The target was the DUF3368 domain-containing protein from Hanamia caeni.

Target sequence: MVVVSDTSPVVCLIHLKQTNLLEKLFAQVLIPHSVYKELLQSDIIDNYFLHQNPFFKIKNPVNTAIVKKLGKQLDIGESEAIALSIEEKPEFLLIDESLGREIALQYNLSIKGTLGILLLGKQRKYLSEIKPLIFILQNEINFRIKPSLLQLVLQQANEQ

Starting minibinder sequence: MSELEKILKKFNFKELDDLLEILTKIHEELKKIYGEDDDTNEDYREFKKMFKEFQNYYVRVTL

The two are predicted to dock like this:
């Protein structure tokens, strides 16, 4: 299974020390160079990250006109991730930001956010519980979750 | 695909998020009135059925 990822899901899973979950769920994760650059410039990863995590690969969209069009509303990472997804037709585009998710749907892309990744990880029995992981995201990196969404995710996970 | 799902496909993510919030609040109030597991009140039973169908759709397309 191949996916394309924007920056935020990668940041979240690195923070949770759950990068191996991405390998178990998605065999290969494509990231545009702009997403890799964001991760590197923010010191979230170092220059050895791709060697240590070979299921991540850098791949760029070819259609620069679509990237420019998307860039009118989205940052470069999201613009390239959506453009690459239009070309690659991955199982999912991994993306958390609301405007980017909305635009991805307009292009008929299947999306998944960090909460969906965690829920899938539990459903596949790679994680025993997700409630503590979600609380880490909220408390340590200010991952904002509406109460109704949190309630639904924990209900689906049987962790209420 | 149910008729509810056909209708839900017409809404964007913001509208689905707002709907989730509203329906969750309504469910919390109905639980106070009837008790969570009540199966005897027709309106509450039908609300729970529709709400479950909406939640399944929401999880599948937005989560």
């Amino acid at each position: 299974m191949v996916v394309v990822s924007d920056t935020s899901p990668v940041v979240c899973l690195i923070h949770l020390k759950q990068t191996n979950l991405l390998e178990k769920l998605f065999a290969q994760v494509l990231i545009p160079h702009s997403v890799y650059k964001e991760l590197l410039q923010s010191d979230i990863i170092d220059n050895y990250f791709l060697h240590q995590n070979p299921f991540f690969k850098i791949k760029n969209p070819v259609n620069t006109a679509i990237v420019k069009k998307l860039g009118k509303q989205l940052d470069i990472g999201e613009s390239e991730a959506i453009a690459l997804s239009i070309e690659e037709k991955p199982e999912f585009l991994l993306i958390d930001e609301s405007l980017g998710r909305e635009i991805a749907l307009q292009y008929n892309l299947s999306i998944k956010g960090t909460l969906g990744i965690l829920l899938l990880g539990k459903q596949r029995k790679y994680l025993s519980e997700i409630k503590p992981l979600i609380f880490i995201l909220q408390n340590e990196i200010n991952f904002r979750i509406k109460p109704s969404l949190l309630q639904l995710v924990l209900q689906q996970a049987n962790e209420q | 695909m149910s008729e509810l799902e056909k209708i839900l496909k017409k809404f964007n993510f913001k509208e689905l998020d707002d709907l989730l919030e509203i329906l969750t609040k309504i469910h919390e109030e109905l639980k106070k009135i009837y008790g969570e597991d009540d199966d005897t009140n027709e309106d509450y039973r039908e609300f729970k059925k529709m709400f479950k169908e909406f939640q399944n759709y929401y999880v599948r397309v937005t989560l």

Every structure and binding outcome below was predicted by computation, and nothing was measured.

The first variant made two changes to the starting binder, which served as the initial reference: p.Glu21Ser in helix 2 and p.Thr62Asp in helix 3. Glu21 had grazed target Lys146 and Ser148, and Thr62 had a backbone hydrogen bond with target Arg101. The variant was predicted to bind far worse. It could not be placed reliably on the target, so no contacts were available to explain the loss.

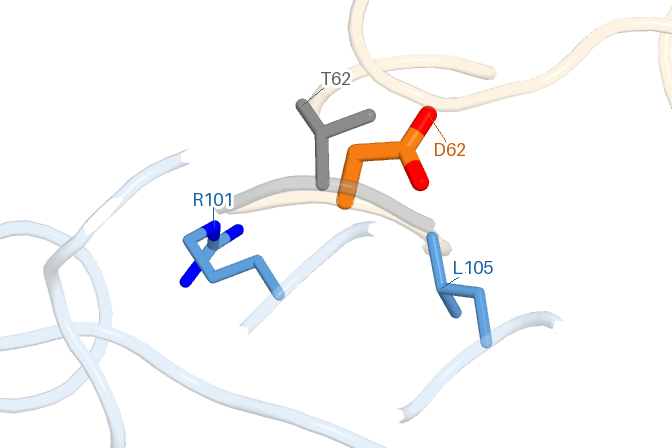
The p.Thr62Asp change near target Arg101 and Leu105, with the old side chain gray, the new one orange and target residues blue. In every panel, a dashed line is a polar contact in that particular model; the discussion ignores those that don't recur across predictions.

Next came p.Gln55Ala, in helix 3, with p.Leu63Arg, at the C-terminus. Gln55 had rested on target Leu152 and hydrogen-bonded to Gln155, while Leu63 had touched target Val153 and bonded, backbone to backbone, with Gly113 and Gly116. The variant was dropped, with far weaker predicted binding. Its placement was again uncertain. A charge in a nonpolar site may have been costly, as may the loss of the glutamine.

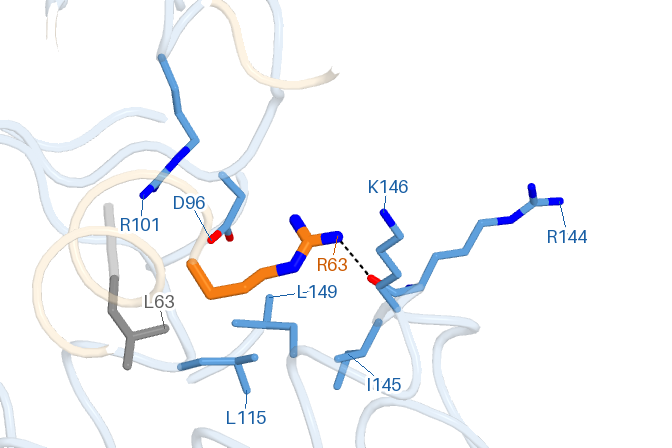
The p.Leu63Arg change, with target residues including Arg101, Leu115, Lys146 and Leu149.

Both p.Leu16Ile and p.Glu21Asp fell in helix 2. Leu16 had no lasting target contact, and Glu21 only brushed target Lys146 and Ser148. The variant seemed, in the models, to bind more strongly, and it became the reference. Asp21 lay against Lys146, formed a salt bridge with it and hydrogen-bonded to Ser148. Binder Asp17 gained a salt bridge and a backbone hydrogen bond with the same lysine, while binder Asn12 and Phe13 loosened their hold on target Glu102. The shorter acid probably positioned its charge better, although Ile16, still off the interface, may have contributed.

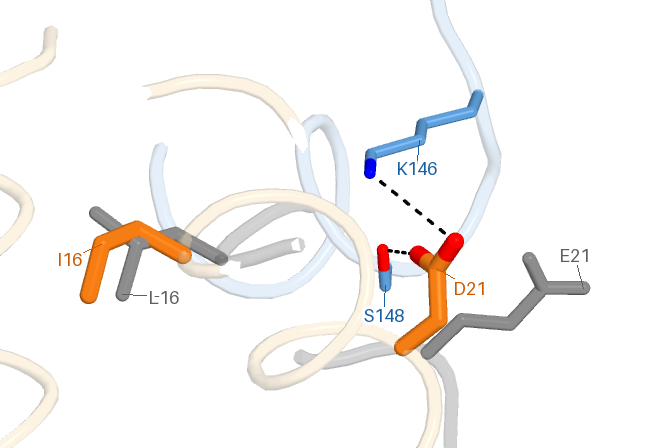
The p.Glu21Asp and p.Leu16Ile changes, with target Lys146 and Ser148.

The changes p.Phe13Glu and p.Val59Ile lay in helices 2 and 3, respectively. Phe13 had covered target Ser98, Arg101, Glu102 and Leu105, and Val59 had leaned on target Leu152 and Gln156. Predicted binding was worse. Ile59 kept the valine's partners, while Glu13 formed a salt bridge with Arg101 but left Ser98 and Glu102. Binder Asp17 lost its salt bridge and Gln55 its hydrogen bond. The new charge pair may have been a poor trade for nonpolar coverage.

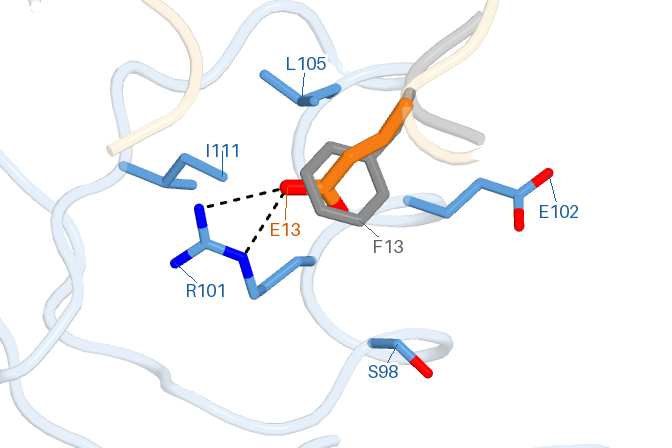
The p.Phe13Glu change, with target Ser98, Arg101, Glu102, Leu105 and Ile111.

Another variant combined p.Leu20Phe and p.Gln55His. Leu20, in helix 2, had nestled against target Ser148, Leu149 and Leu152, and Gln55 had engaged target Leu152 and Gln155. It was discarded, as modelled binding was far weaker. Phe20 only skimmed Leu152, and His55 touched Leu152 and Gln156 without the bond to Gln155. Binder Asp17 and Asp21 also lost some contact with target Lys146. The rings probably fitted poorly against this target helix, though their effects could not be separated.

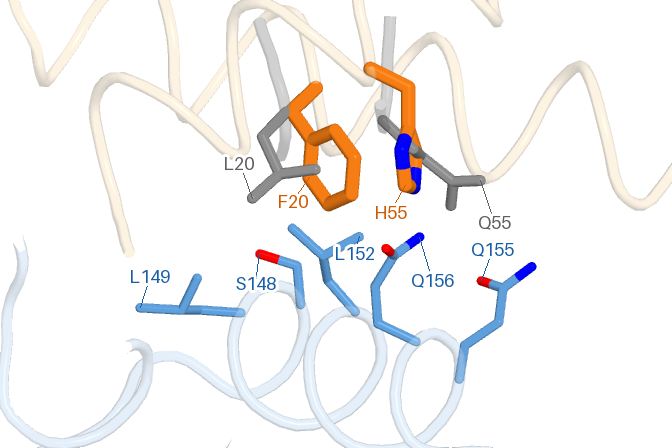
The p.Gln55His and p.Leu20Phe changes, with target Ser148, Leu149, Leu152, Gln155 and Gln156.

The p.Asp17Ser change, in helix 2, was paired with p.Leu63Phe. Asp17 had held target Lys146 by a salt bridge and a backbone hydrogen bond. Leu63 had sat among target Leu115, Gly116 and Val153, its backbone bonded to Gly113. The variant appeared to bind much less strongly in the prediction. Ser17 retained only a hydrogen bond to Lys146. Phe63 reached target Leu119, Leu149, Leu152 and Val153 but lost the Gly113 bond, suggesting that the bulkier ring displaced the end of the chain.

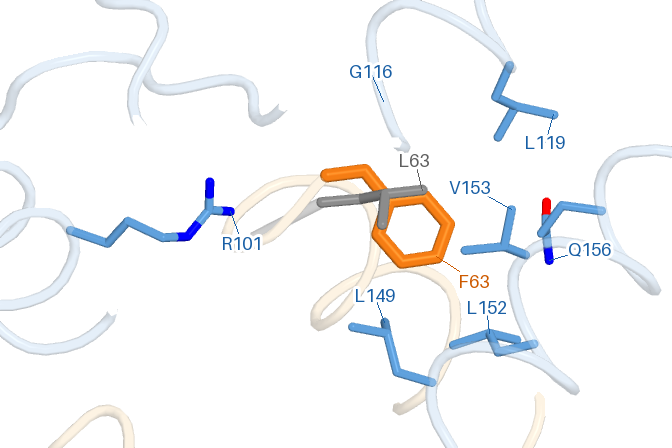
The p.Leu63Phe change, with target residues including Gly116, Leu119, Leu149, Leu152 and Val153.

In the p.Asp21Tyr and p.Asn56Gln variant, the replaced residues were the aspartate bonded to target Lys146 and Ser148 and a helix 3 asparagine just within reach of target Gln156. It was expected to bind worse. Tyr21 merely brushed Ser148, Gln56 made no persistent contact, and binder Asp17 lost its backbone bond with Lys146. Removing the acid that faced the lysine was the likelier cause.

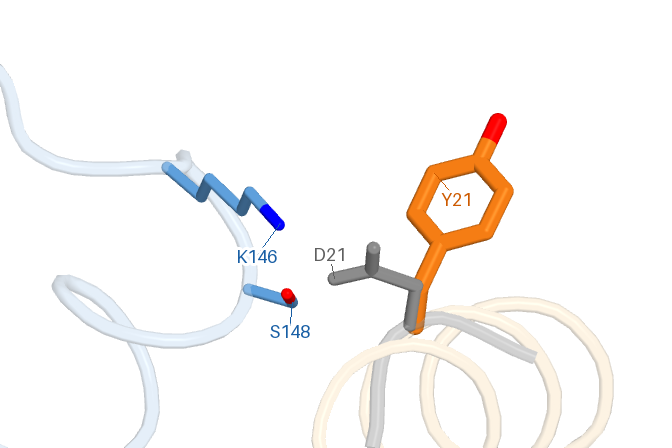
The p.Asp21Tyr change, with target Lys146 and Ser148.

The next pair was p.Asp17Asn and p.Val61Leu. Asp17 had been salt-bridged to target Lys146, and Val61, in helix 3, had lightly touched target Leu105 and Ile111. The pair was rejected for weaker predicted binding. Leu61 settled against Leu105, but the neutral Asn17 hardly reached Lys146. The added nonpolar contact apparently did not make up for the loosened hold on the lysine.

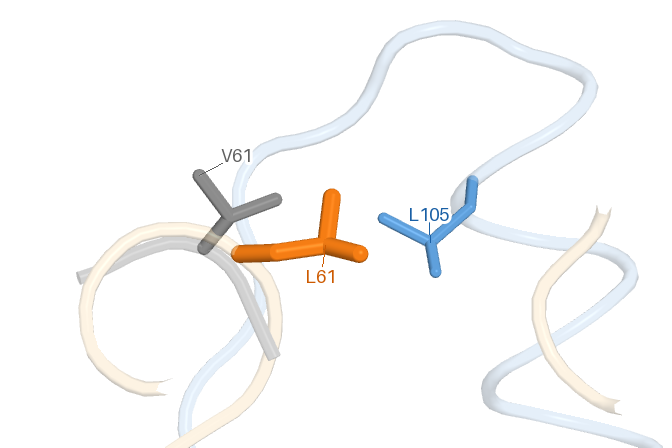
The p.Val61Leu change, with target Leu105.

The single change p.Gln55Trp replaced the glutamine that lay on target Leu152 and bonded to Gln155. The models suggested much weaker binding than the reference. Trp55 itself made extensive contact, touching target Leu149, Leu152 and Val153 and hydrogen-bonding to Gln156. However, binder Tyr58 and Val59 came off Leu152, and binder Leu20 came off Ser148. The large ring probably gained its contacts by crowding out its neighbours.

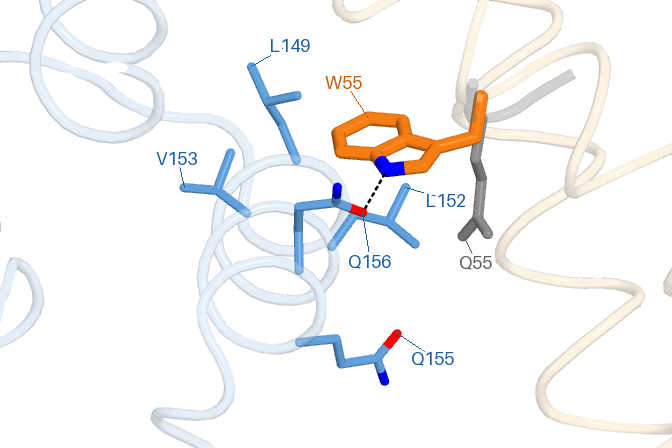
The p.Gln55Trp change, with target Leu149, Leu152, Val153, Gln155 and Gln156.

The p.Phe11Met change, in the loop before helix 2, came with p.Thr62Ile. Phe11 had no regular target contact, and Thr62 had its backbone bond with target Arg101. The variant was predicted to bind better and became the reference. Met11 stayed off the interface and Ile62 kept the same bond, so the contacts did not explain the gain, and neither change could be credited alone.

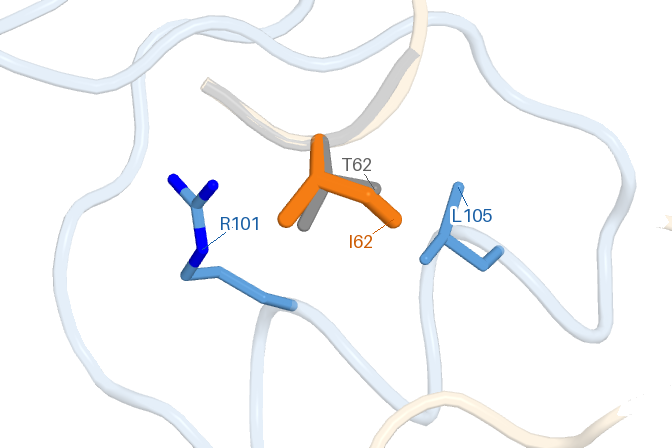
The p.Thr62Ile change, with target Arg101 and Leu105.

Then p.Asp17Asn was tested with p.Val59Thr. Asp17 had bonded to target Lys146, and Val59 had lain against target Leu152 and Gln156. This variant was set aside, with worse computed binding. Asn17 again only grazed Lys146, and binder Asp21 no longer lay against that lysine. Thr59 made only glancing contacts with target Lys112, Leu119, Leu152 and Gln156. Both the lost charge and a hydroxyl placed beside a leucine could have hurt.

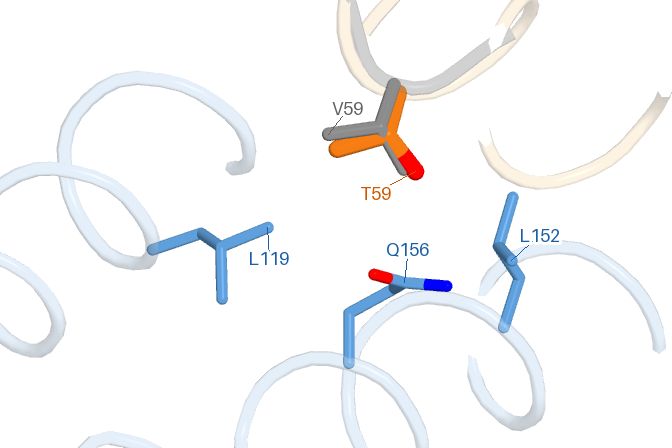
The p.Val59Thr change, with target Leu119, Leu152 and Gln156.

The p.Glu28Asn change, in helix 2, replaced a glutamate that hydrogen-bonded to target Gln151. The variant seemed to bind about as strongly in the models, and the reference was unchanged. Asn28 made the same bond, which suggested that this position did not need a charge.

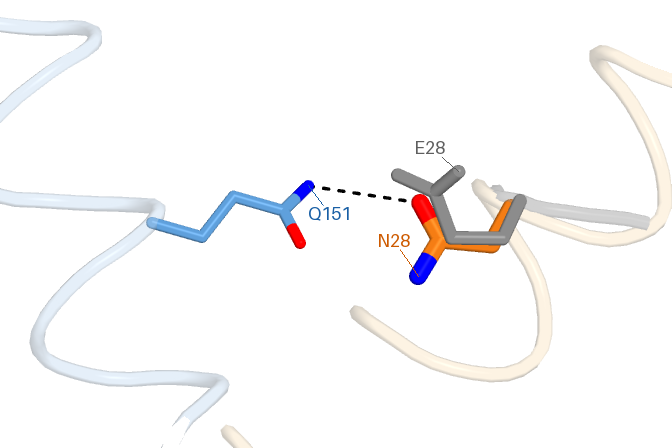
The p.Glu28Asn change, with target Gln151.

Helix 2 also carried both p.Phe13Thr and p.Lys31Glu. Phe13 had been touching target Ser98, Glu102 and Leu105, while Lys31 had no sustained target contact. The variant was predicted to bind about as well and was not adopted. Thr13 touched only Glu102, with backbone and side-chain hydrogen bonds, and Glu31 stayed clear of the target. The new bonds may have offset the lost coverage, along with weaker contact at target Lys146 and Gln151.

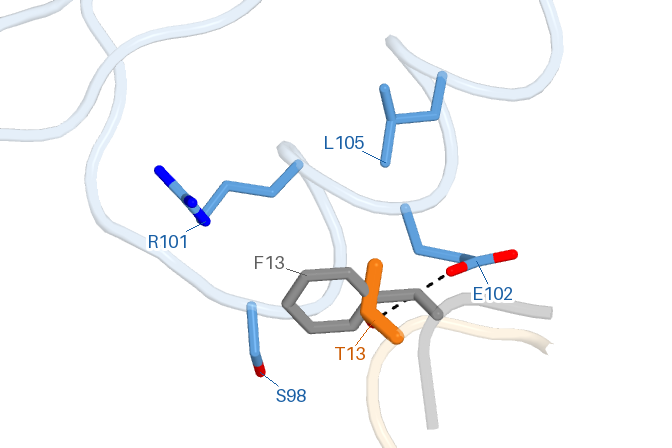
The p.Phe13Thr change, with target Ser98, Arg101, Glu102 and Leu105.

Two acids were introduced by p.Leu20Glu and p.Asn56Glu. Leu20 had fitted against target Ser148, Leu149 and Leu152, and Asn56 had skirted target Gln156. The variant was dropped, with far poorer predicted binding. Glu20 left both leucines to bond with target Lys146 and Ser148, binder Asp21 lost its salt bridge, and Glu56 had no stable contact. Glu20 probably competed with Asp21 for the lysine while leaving a hydrophobic patch uncovered.

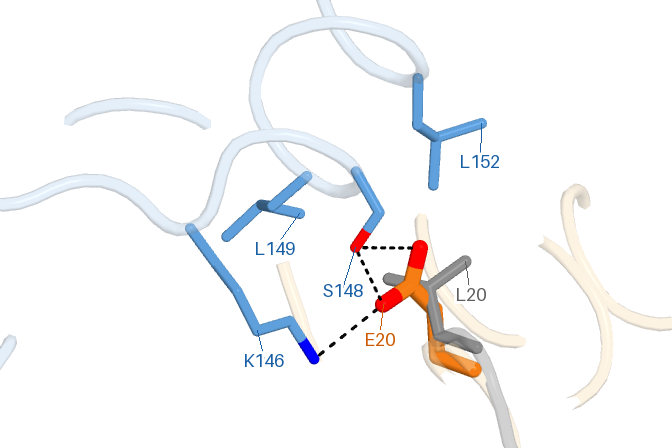
The p.Leu20Glu change, with target Lys146, Ser148, Leu149 and Leu152.

The p.Phe13Leu change was made alone, at the residue touching target Ser98, Glu102 and Leu105. The models indicated stronger binding, and the variant became the reference. Leu13 lay across target Arg101, Glu102 and Leu105, with a backbone hydrogen bond to Glu102. The smaller, still nonpolar side chain probably sat more snugly on this target helix. The gain came even though binder Asp17 lost its salt bridge, so that bridge was apparently dispensable.

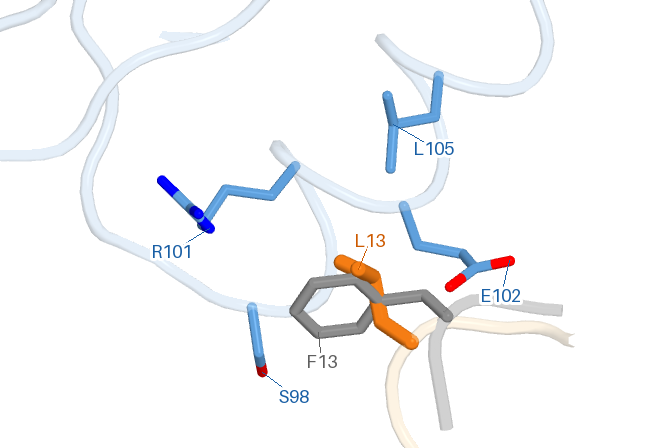
The p.Phe13Leu change, with target Ser98, Arg101, Glu102 and Leu105.

The following variant combined p.Lys9Glu, in helix 1, with p.Leu13Lys. Lys9 had no consistent target contact, and Leu13 had spanned target Arg101, Glu102 and Leu105. It was predicted to bind worse. Glu9 remained off the interface. Lys13 touched the same residues as the leucine, but lost the backbone bond and brought a positive charge close to Arg101, which probably repelled it. Binder Asp17 also lost its backbone bond with target Lys146.

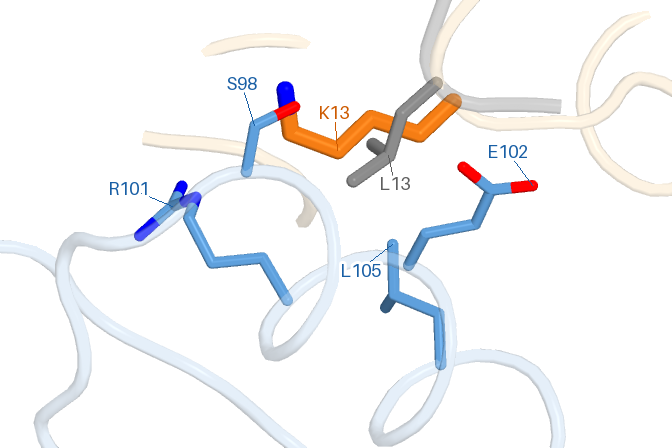
The p.Leu13Lys change, with target Ser98, Arg101, Glu102 and Leu105.

The reversion p.Leu13Phe was combined with p.Leu63His. Leu13 had its backbone bond with target Glu102, and Leu63 had been seated among target Leu115, Gly116 and Val153. The variant was discarded for far weaker modelled binding. Phe13 lost the Glu102 bond. His63 kept the backbone bond to target Gly113 but traded the leucine's other partners for Leu149, and binder Leu20 and Thr24 lost contacts along target Ser148 to Leu152. The reversion probably cost something, but the wider disruption pointed to the polar ring at position 63.

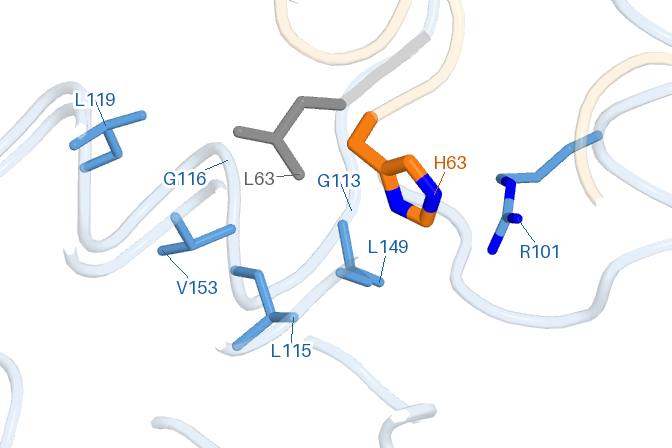
The p.Leu63His change, with target residues including Gly113, Leu115, Gly116, Leu149 and Val153.

The changes p.Leu20Gln and p.Ile62Tyr replaced the leucine against target Ser148, Leu149 and Leu152 and the isoleucine with a backbone bond to target Arg101. The variant appeared, by computation, to bind much less strongly. Gln20 hydrogen-bonded to Ser148 and still touched Leu152, but lost Leu149. Tyr62 kept its bond and reached target Leu105, while binder Leu13 lost its bond to Glu102. A polar group at position 20 was again a plausible cause, though the tyrosine could have shared the blame.

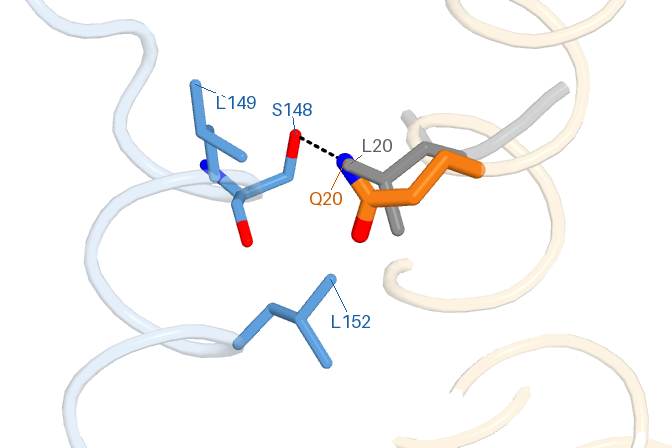
The p.Leu20Gln change, with target Ser148, Leu149 and Leu152.

The single change p.Tyr58Leu, in helix 3, removed a ring that lay over target Leu149 and Leu152. Predicted binding was worse. Leu58 touched only Leu152, and binder Leu20 and Val59 both lost contact with that residue, although binder Leu63 picked up Leu149. The tyrosine probably both spanned the target leucines and held its neighbours in place.

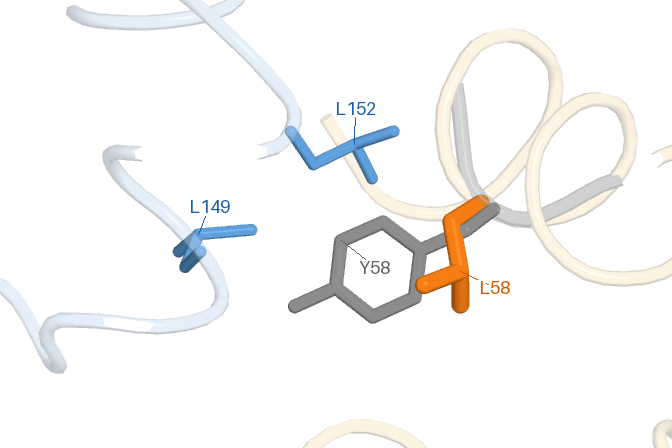
The p.Tyr58Leu change, with target Leu149 and Leu152.

The best design overall carried p.Phe11Met, p.Phe13Leu, p.Leu16Ile, p.Glu21Asp and p.Thr62Ile. It was predicted to bind far better than the starting binder, with a confidently modelled interface.

Final sequence: MSELEKILKKMNLKEIDDLLDILTKIHEELKKIYGEDDDTNEDYREFKKMFKEFQNYYVRVIL

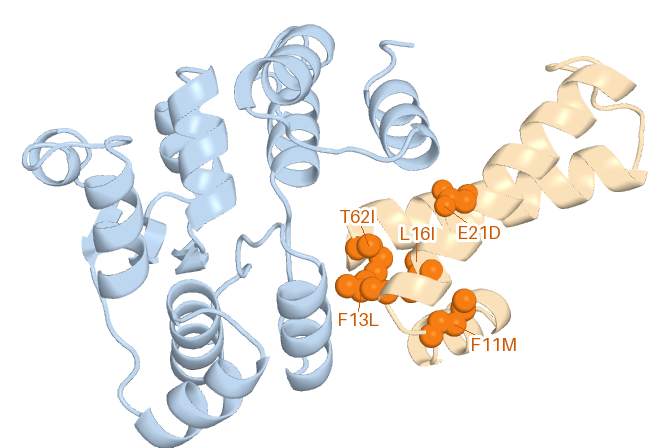
The final complex, with the target pale blue, the binder pale orange and side chains that differ from the start as orange spheres.

The predictions favored close, largely nonpolar coverage of target Leu149 and Leu152 by binder Leu20, Tyr58 and Val59, with Gln55 alongside bonding to target Gln155. They also favored a terminal Leu63 among target Leu115, Gly116 and Val153, its backbone bonded to Gly113. Over target Arg101, Glu102 and Leu105, leucine did best at binder position 13, and Ile62 kept a backbone bond with Arg101. Around target Lys146 and Ser148, the preferred designs had aspartates at binder positions 17 and 21, with Asp21 supplying the final salt bridge and Thr24 resting on Ser148. Either glutamate or asparagine served at binder position 28, opposite target Gln151.

The predictions disfavored tryptophan at binder position 55 and leucine in place of Tyr58. Less certainly, because these changes came in pairs, they argued against rings or polar side chains at positions 20 and 63, a charge at position 13, and removal of either aspartate. New contacts tended not to help when they displaced existing ones.